# Shaping a nanobody against a fucolectin-like protein

The starting design is a 113-residue nanobody, modelled against loops and a helical arginine of a fucolectin-like protein from Saccostrea. All structures and outcomes here are computed predictions, with no laboratory measurement behind them.

Target: MKIEGNYTTKQPECKYLEMEYEKGQNLVATTASLSSVFGDFSNYALFKASNAIDGTKRCEEGNTTNVAHSKPQINPWLKLNLINTSIVERVLIYNRQHCCGERLHDVQVDVVDNGRNVSCGFYPGPAAIGDRILFLCERETRGNGVTVSILSKDGQPDTLHVCEVEVYGRS

Starting design: DVQLVESGGGLVQPGGSLRLSCAASESDSSKYIMAWYRQGPGEQRELVAVITSGGNTAYADSVKGRFTISRDNAKNMVYLLMSNLRPEDTAVYYCNREFEEPWGQGTQVTVSS

Predicted starting complex, target first:
């Protein structure tokens, strides 16, 4: 799909269009967790979940720890906890750079409201290296968290890794 | 497709040293996170050391201070220098490129008095 003016699109599903001029207010996440962490040693976690919310949008070669990275597992997920319960309007995922971008596929994004998941959107993928995937949540979706998951198929494990996740909406 | 070949294992006395090598073929691995794992008899494969594309490393507590992971991207090689070896380090050692199949055959390390 093509958008007139200064818009550029990657052509995932329609409701996943990137809309650079209408990002809204950045909703701050205070903590993040992963369903599992690759390289999570007892005294050190190189690819910890907080790498997804540290403000670094590109995992440059040489910037060693800006990837949040799960182990291979069925239905891996990354959960963000927002500072305030908010109306979540958009979720922007910055994919890994340099390699392995296609591992981001079948992505379900949910808004969490006191433990209850409400779907924001689904991206079938696969993504390319360095892609930005924008989810436009349906309606006013109020919550205090956002979950990004890969929906695994055929009993095969998947690996979830992202450079950054940004959440946009209204407090 | 990448093929990984581990080598350098053997029989060594406690306190000894070995250097394991991992040769990656067919595709450039320089942009990948590389890791060494080990598997004892009847055990699951466990992560021992990891090295990022930029050269940052991390180690399991059981080997920290004794093992060193390194890489030579020009040769498409990854190494594990093991020092002050203990009997509990006895295992088949595997290198791997971000969980991609196939895994190599591994190289046996046996530490015995």
């Amino acid at each position: 799909m093509k958008i007139e003016g200064n818009y550029t699109t990657k052509q995932p599903e329609c409701k996943y269009l990137e809309m650079e001029y209408e990002k809204g207010q950045n909703l701050v996440a205070t903590t993040a967790s992963l369903s599992s962490v690759f390289g999570d040693f007892s005294n050190y976690a190189l690819f910890k979940a907080s790498n997804a919310i540290d403000g670094t949008k590109r995992c440059e070669e040489g910037n060693t720890t800006n990837v949040a990275h799960s182990k291979p597992q069925i239905n891996p997920w990354l959960k963000l906890n927002l500072i305030n319960t908010s109306i979540v309007e958009r979720v922007l995922i910055y994919n890994r750079q340099h390699c392995c971008g296609e591992r981001l596929h079948d992505v379900q994004v949910d808004v969490v409201d006191n433990g209850r998941n409400v779907s924001c959107g689904f991206y079938p993928g696969p993504a390319a290296i360095g892609d930005r995937i924008l989810f436009l949540c349906e309606r006013e979706t109020r919550g205090n968290g956002v979950t990004v998951s890969i929906l695994s198929k055929d009993g095969q494990p998947d690996t979830l890794h992202v450079c950054e996740v940004e959440v946009y909406g209204r407090s | 497709d990448v093929q990984l070949v581990e080598s350098g294992g053997g029989l060594v006395q406690p306190g000894g040293s070995l250097r394991l090598s991992c040769a990656a073929s067919e595709s450039d691995s320089s942009k990948y996170i590389m890791a060494w794992y080990r598997q004892g008899p009847g055990e699951q494969r466990e992560l021992v050391a990891v090295i990022t594309s930029g050269g940052n490393t991390a180690y399991a507590d059981s080997v920290k201070g004794r093992f060193t992971i390194s890489r030579d991207n020009a040769k498409n090689m990854v190494y594990l220098l093991m020092s002050n070896l203990r009997p509990e380090d006895t295992a088949v050692y595997y290198c791997n490129r971000e969980f991609e199949e196939p895994w190599g055959q591994g190289t046996q390390v046996t530490v015995s008095s």

Numbering is sequential along each chain and follows no antibody scheme. The binder's Ile33, Leu47, Val50, Thr52, Ala58 and Ala60 cover a hydrophobic patch formed by target Phe38, Phe41, Tyr44, Leu46 and Phe47. In CDR3, Glu98 and Glu100 form salt bridges with target arginines, while CDR1 rests against target His98, Cys99 and Cys100.

## The CDR loops and the arginine pair

The first candidate, K31R with G54R, gives a predicted loss. The binder's Lys31 lay against target His98, while Gly54 had no stable partner. The variant has no reliable pose, so neither arginine can be singled out.

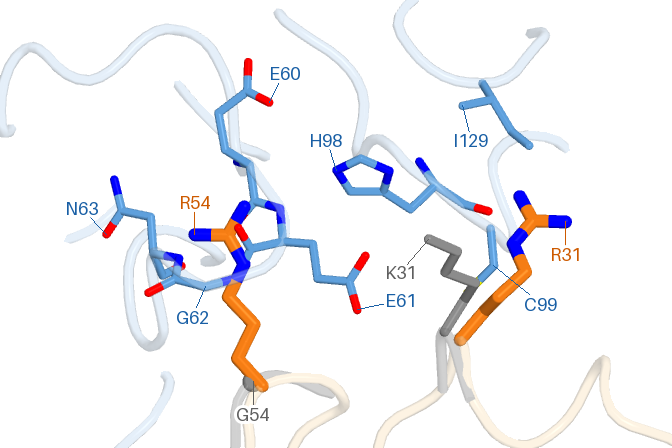
G54R and K31R, overlaid on the earlier pose near target Gly62, Asn63 and His98, with old side chains gray, new ones orange and target residues blue. These views use one predicted model apiece and draw its polar contacts as dashes; some don't hold up in repeat predictions, and the text doesn't count them.

Y32K with F99N is predicted to diminish binding sharply, and no dependable pose emerges. Tyr32 covered target Cys99 and Cys100, and Phe99 met target Phe38 and Pro72. Both edits trade a ring for a polar side chain, plausibly at a cost in packing.

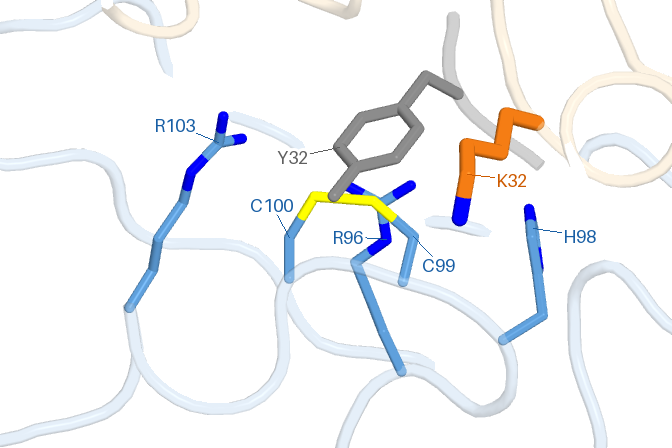
Y32K near target His98, Cys99 and Cys100.

E98Q with F99L also falls far behind in the prediction, its placement uncertain. Glutamine keeps the shape of Glu98 but lacks the charge that paired with target Arg96 and Arg103. That is a likely cause, although the ring at 99 disappears too.

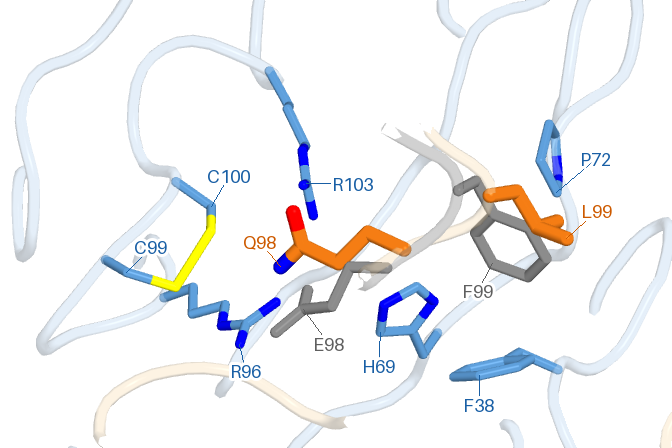
E98Q and F99L on the earlier pose, near target Phe38, Pro72, Arg96 and Arg103.

## CDR2 and its neighbours

With S53T and N56R, the modelled interaction gets stronger. Arg56 lays its long chain on target Leu46, where asparagine only grazed target Thr64, and Thr53 gains light contact with target Glu60, Thr64 and His98. The binder's Glu98 adds packing on target Phe38 and His69 and a hydrogen bond to the latter, though Ile33 leaves Phe38. Both edits are carried forward.

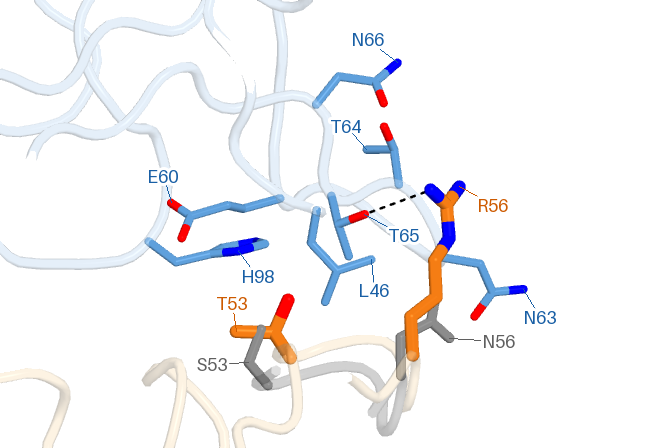
N56R and S53T near target Leu46, Glu60, Thr64 and His98.

T53I with R56A comes out behind the best design so far in the prediction. Ile53 packs against target His98, but Ala56 is too short to keep hold of target Leu46. That lost contact, or the missing hydroxyl at 53, may outweigh the new packing.

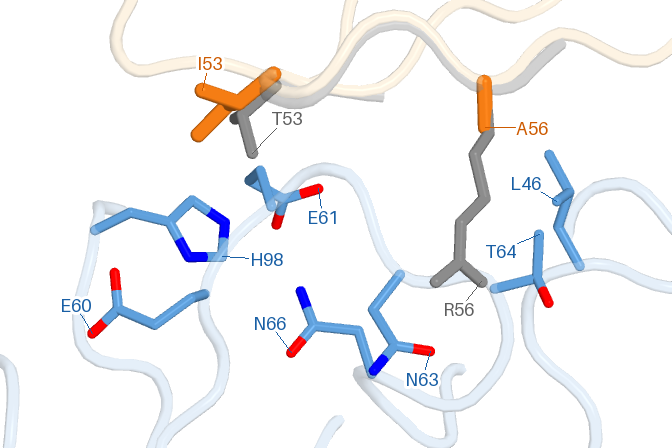
T53I and R56A near target Leu46, Thr64 and His98.

T52S with E98L brings a large predicted loss and no trustworthy pose. Serine trims a methyl from the residue facing target Phe47. Leucine seems the more drastic change, since it can neither pair with the target's arginines nor hydrogen-bond to its His69.

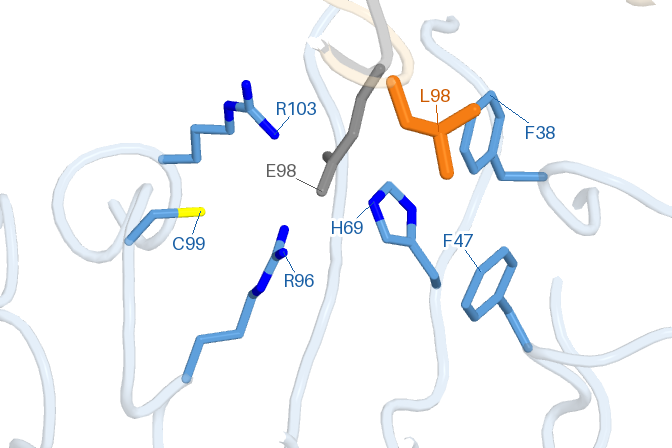
E98L on the earlier pose, near target His69, Arg96 and Arg103.

For Y59S with E98F, the modelled interaction is again much weaker and the pose unresolved. Tyr59 only brushed target Phe41, whereas phenylalanine at 98 puts an uncharged ring in a polar site. Every replacement of Glu98 has had a companion edit, but together they suggest that its carboxylate matters.

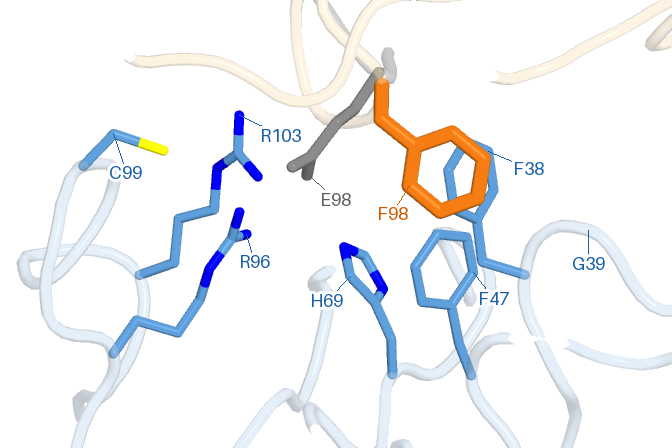
E98F on the earlier pose, near target Phe38, His69, Arg96 and Arg103.

K31Y with T52S yields a predicted gain and becomes the best design so far. Tyr31 packs on target His98, which lysine had been only skimming, and its ring plausibly offers a broader surface. Ser52 keeps the contact with target Phe47, although the binder's Leu47 loses target Phe38. Serine's acceptability here points to E98L as the cause of the earlier loss.

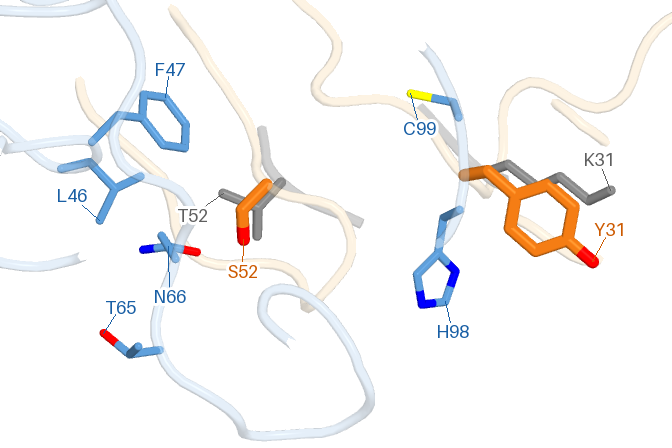
T52S and K31Y near target Phe47, His98 and Cys99.

T57Y with R97K is predicted to diminish binding greatly, leaving no credible pose. Thr57 lay at the fringe of target Tyr44 and Leu46, and Arg97 at the fringe of target Arg103. Such faint contacts do not explain the result.

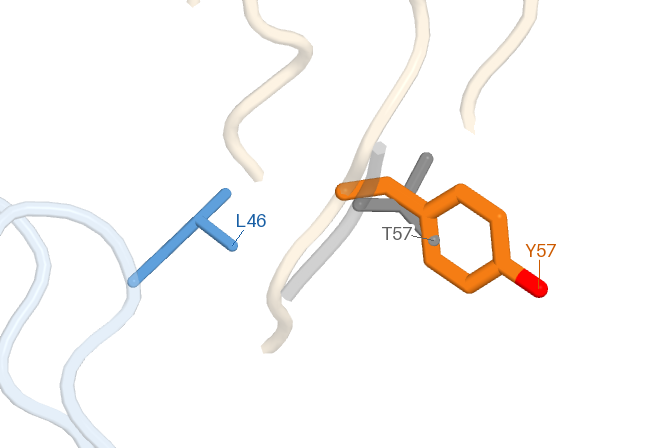
T57Y on the earlier pose, near target Leu46.

S52R with R56E ends far behind in the prediction, also without a settled pose. Ser52 sat against target Phe47, where a long, charged arginine may not fit. The other edit reverses the charge beside target Leu46, and this pair cannot separate the two effects.

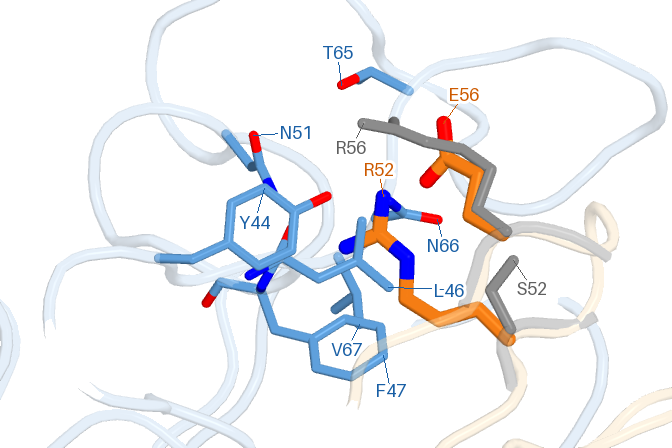
S52R and R56E on the earlier pose, near target Leu46, Phe47 and Thr65.

## Around the aromatic patch

F99G, made alone, is predicted to boost binding and is carried forward. Phe99 packed on target Pro72, whereas glycine makes only glancing contact there and with target Phe38. However, the binder's Ile33 regains Phe38, and Glu100 packs on target Arg103 and hydrogen-bonds to target Thr159, although Thr53 loses a bond to the backbone of target Glu60. Removing the ring may let its neighbours settle closer, which also casts suspicion on Y32K and E98Q in the earlier pairs.

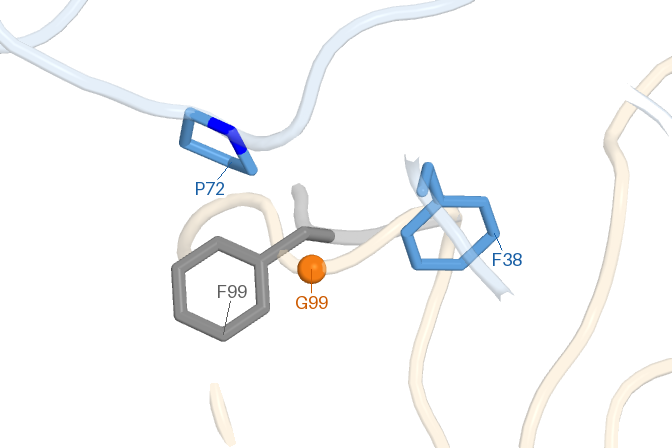
F99G near target Phe38 and Pro72.

I33V with V50I makes the modelled interaction much weaker. Val33 still meets target Phe38 and Phe47, and Ile50 adds target Leu46 and Phe47 to its partners. Yet the binder's Ser52 loses Phe47 and Ala58 loses Leu46, so the extra bulk at 50 may displace its neighbours.

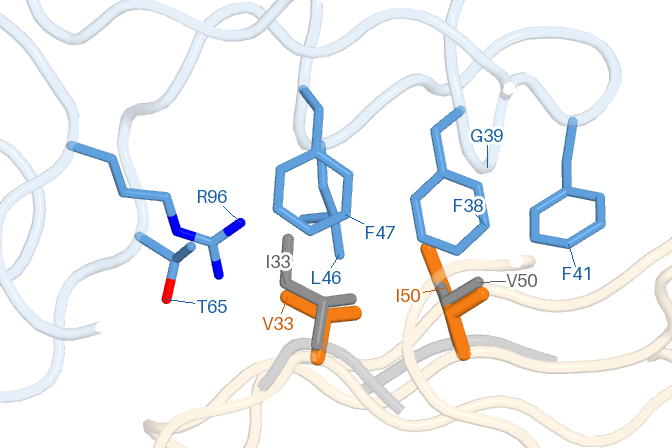
V50I and I33V near target Phe38, Phe41, Leu46 and Phe47.

I33P by itself produces a large predicted loss. Proline retains target Phe47 but gives up target Phe38, and the bond from Glu100 to target Thr159 disappears. Isoleucine's reach across both rings appears valuable, though proline may also distort the backbone.

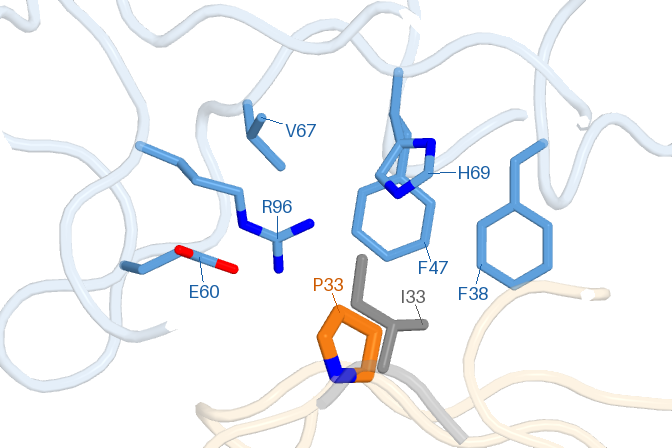
I33P near target Phe38 and Phe47.

S52N with A58L comes out well behind in the prediction. Asn52 loosens the packing that serine had on target Phe47 and Thr65, while Leu58 meets the same target Phe41, Tyr44 and Leu46 as alanine. Larger side chains win no new packing partners, suggesting that space here is tight.

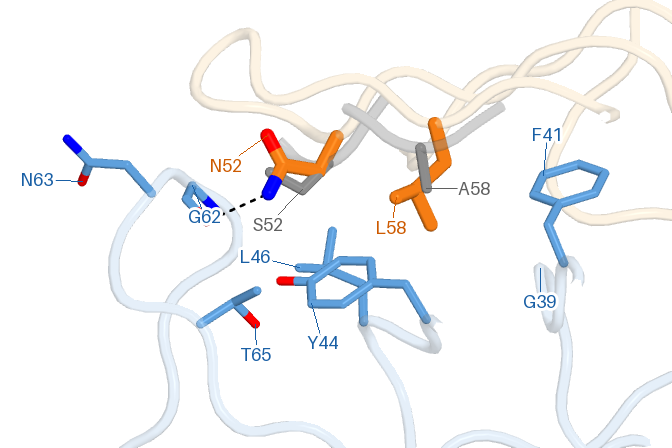
A58L and S52N near target Phe41, Tyr44, Leu46 and Thr65.

## The rim of the interface

G99E with E100A gives a predicted loss. Glu99 packs on target Phe38 and Pro72, but Ala100 surrenders the salt bridge to target Arg103 and the hydrogen bond to target Thr159. An acid one position earlier does not seem to substitute.

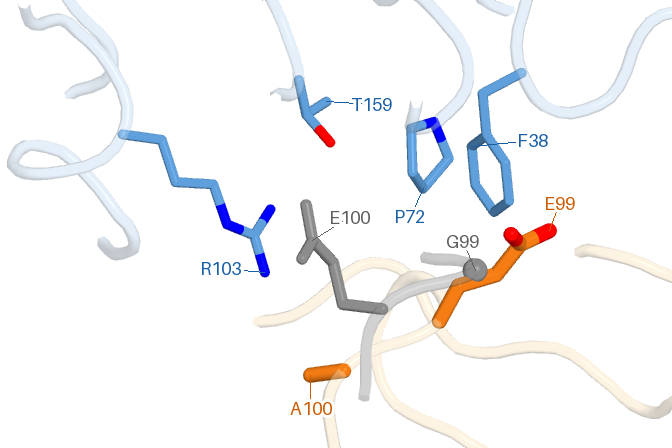
E100A and G99E near target Phe38, Pro72, Arg103 and Thr159.

Y31I leaves predicted binding essentially unchanged, and Tyr31 stays. Packing shifts from target His98 to target Cys99, so this position seems to accept either an aromatic or an aliphatic surface.

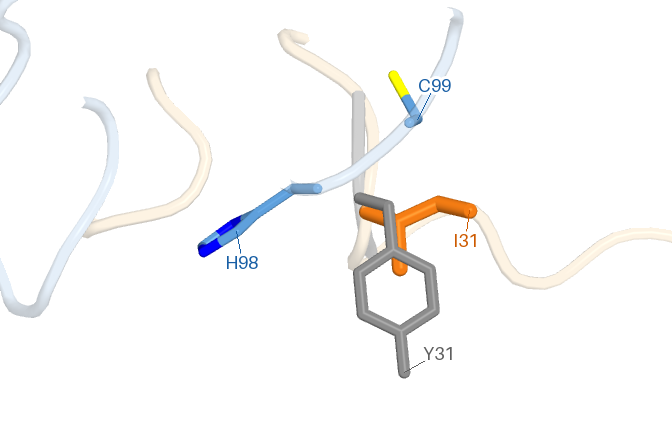
Y31I near target His98 and Cys99.

R56E with E100D comes out ahead in the prediction, and both edits are kept. Glu56 preserves packing on target Leu46, adds target Thr64 and hydrogen-bonds to the backbone of target Thr65. The shorter Asp100 loses the bond to target Thr159 but keeps the salt bridge to target Arg103, and Tyr31 gains target Cys99. Neither edit can claim the gain alone, but S52R now looks the likelier cause of the earlier loss involving R56E.

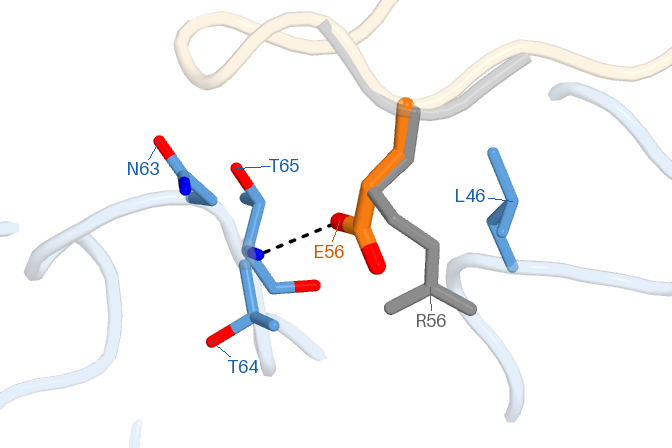
R56E near target Leu46, Thr64 and Thr65.

With G54P and D100L, the modelled interaction gets far weaker. Pro54 packs on target Glu61, Gly62 and Asn63, a loop that glycine scarcely reached, and Glu56 gains hydrogen bonds to target Thr64. But Leu100 cannot form the salt bridge to target Arg103, Tyr31 loses target Arg96 and His98, and Val50 swaps target Phe38 for Leu46. The missing charge, a stiffer CDR2 or both could be responsible.

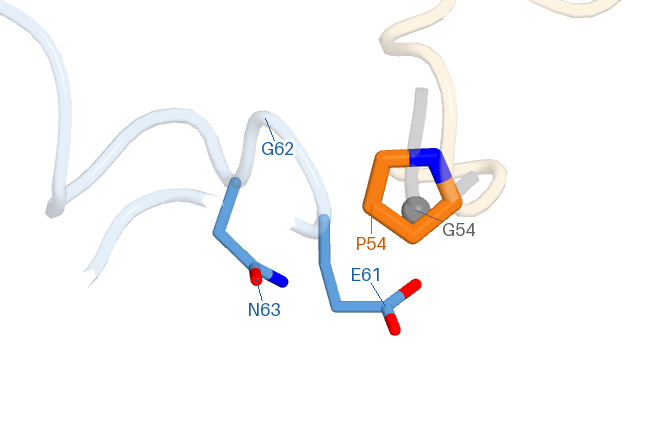
G54P near target Glu61, Gly62 and Asn63.

## What this target wants from a binder

The best design overall carries K31Y, T52S, S53T, N56E, F99G and E100D. It comes out far ahead of the start in the prediction, with a confidently modelled interface.

Final design: DVQLVESGGGLVQPGGSLRLSCAASESDSSYYIMAWYRQGPGEQRELVAVISTGGETAYADSVKGRFTISRDNAKNMVYLLMSNLRPEDTAVYYCNREGDEPWGQGTQVTVSS

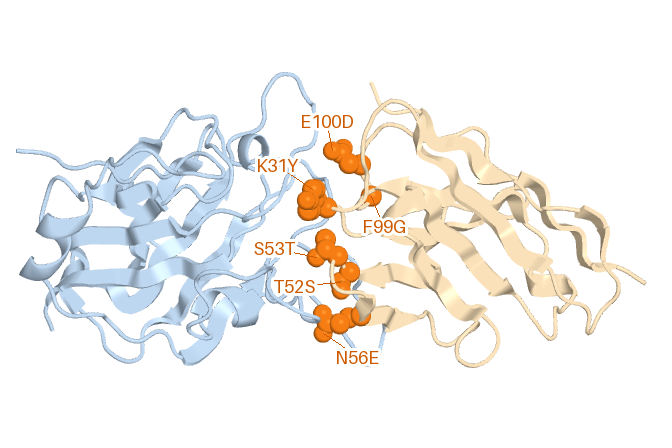
The final complex, with the target pale blue, the binder pale orange and side chains that differ from the start as orange spheres.

The predictions favor acids at binder positions 98 and 100. Glu98 bridges target Arg96 and Arg103 and hydrogen-bonds to His69, while either aspartate or glutamate at 100 pairs with Arg103. Between them, glycine is preferred to phenylalanine.

Over the target's hydrophobic patch, they favor a close fit from Ile33, Val50 and Ala58, a small serine or threonine at 52, and framework support from Leu47 and Ala60. At the edges, they favor tyrosine or isoleucine at 31, Tyr32 against the target's cysteines, and a side chain at 56 long enough to reach target Leu46. Thr53 and Glu56 hydrogen-bond to target Thr65, and the binder's Asp61 to target Ser42.

The changes to avoid are removing either CDR3 charge, adding bulk at 50, 52 or 58, placing proline at 33 and replacing Gly54. Of these, only proline at 33 is tested alone, so the rest remain inferences from paired edits.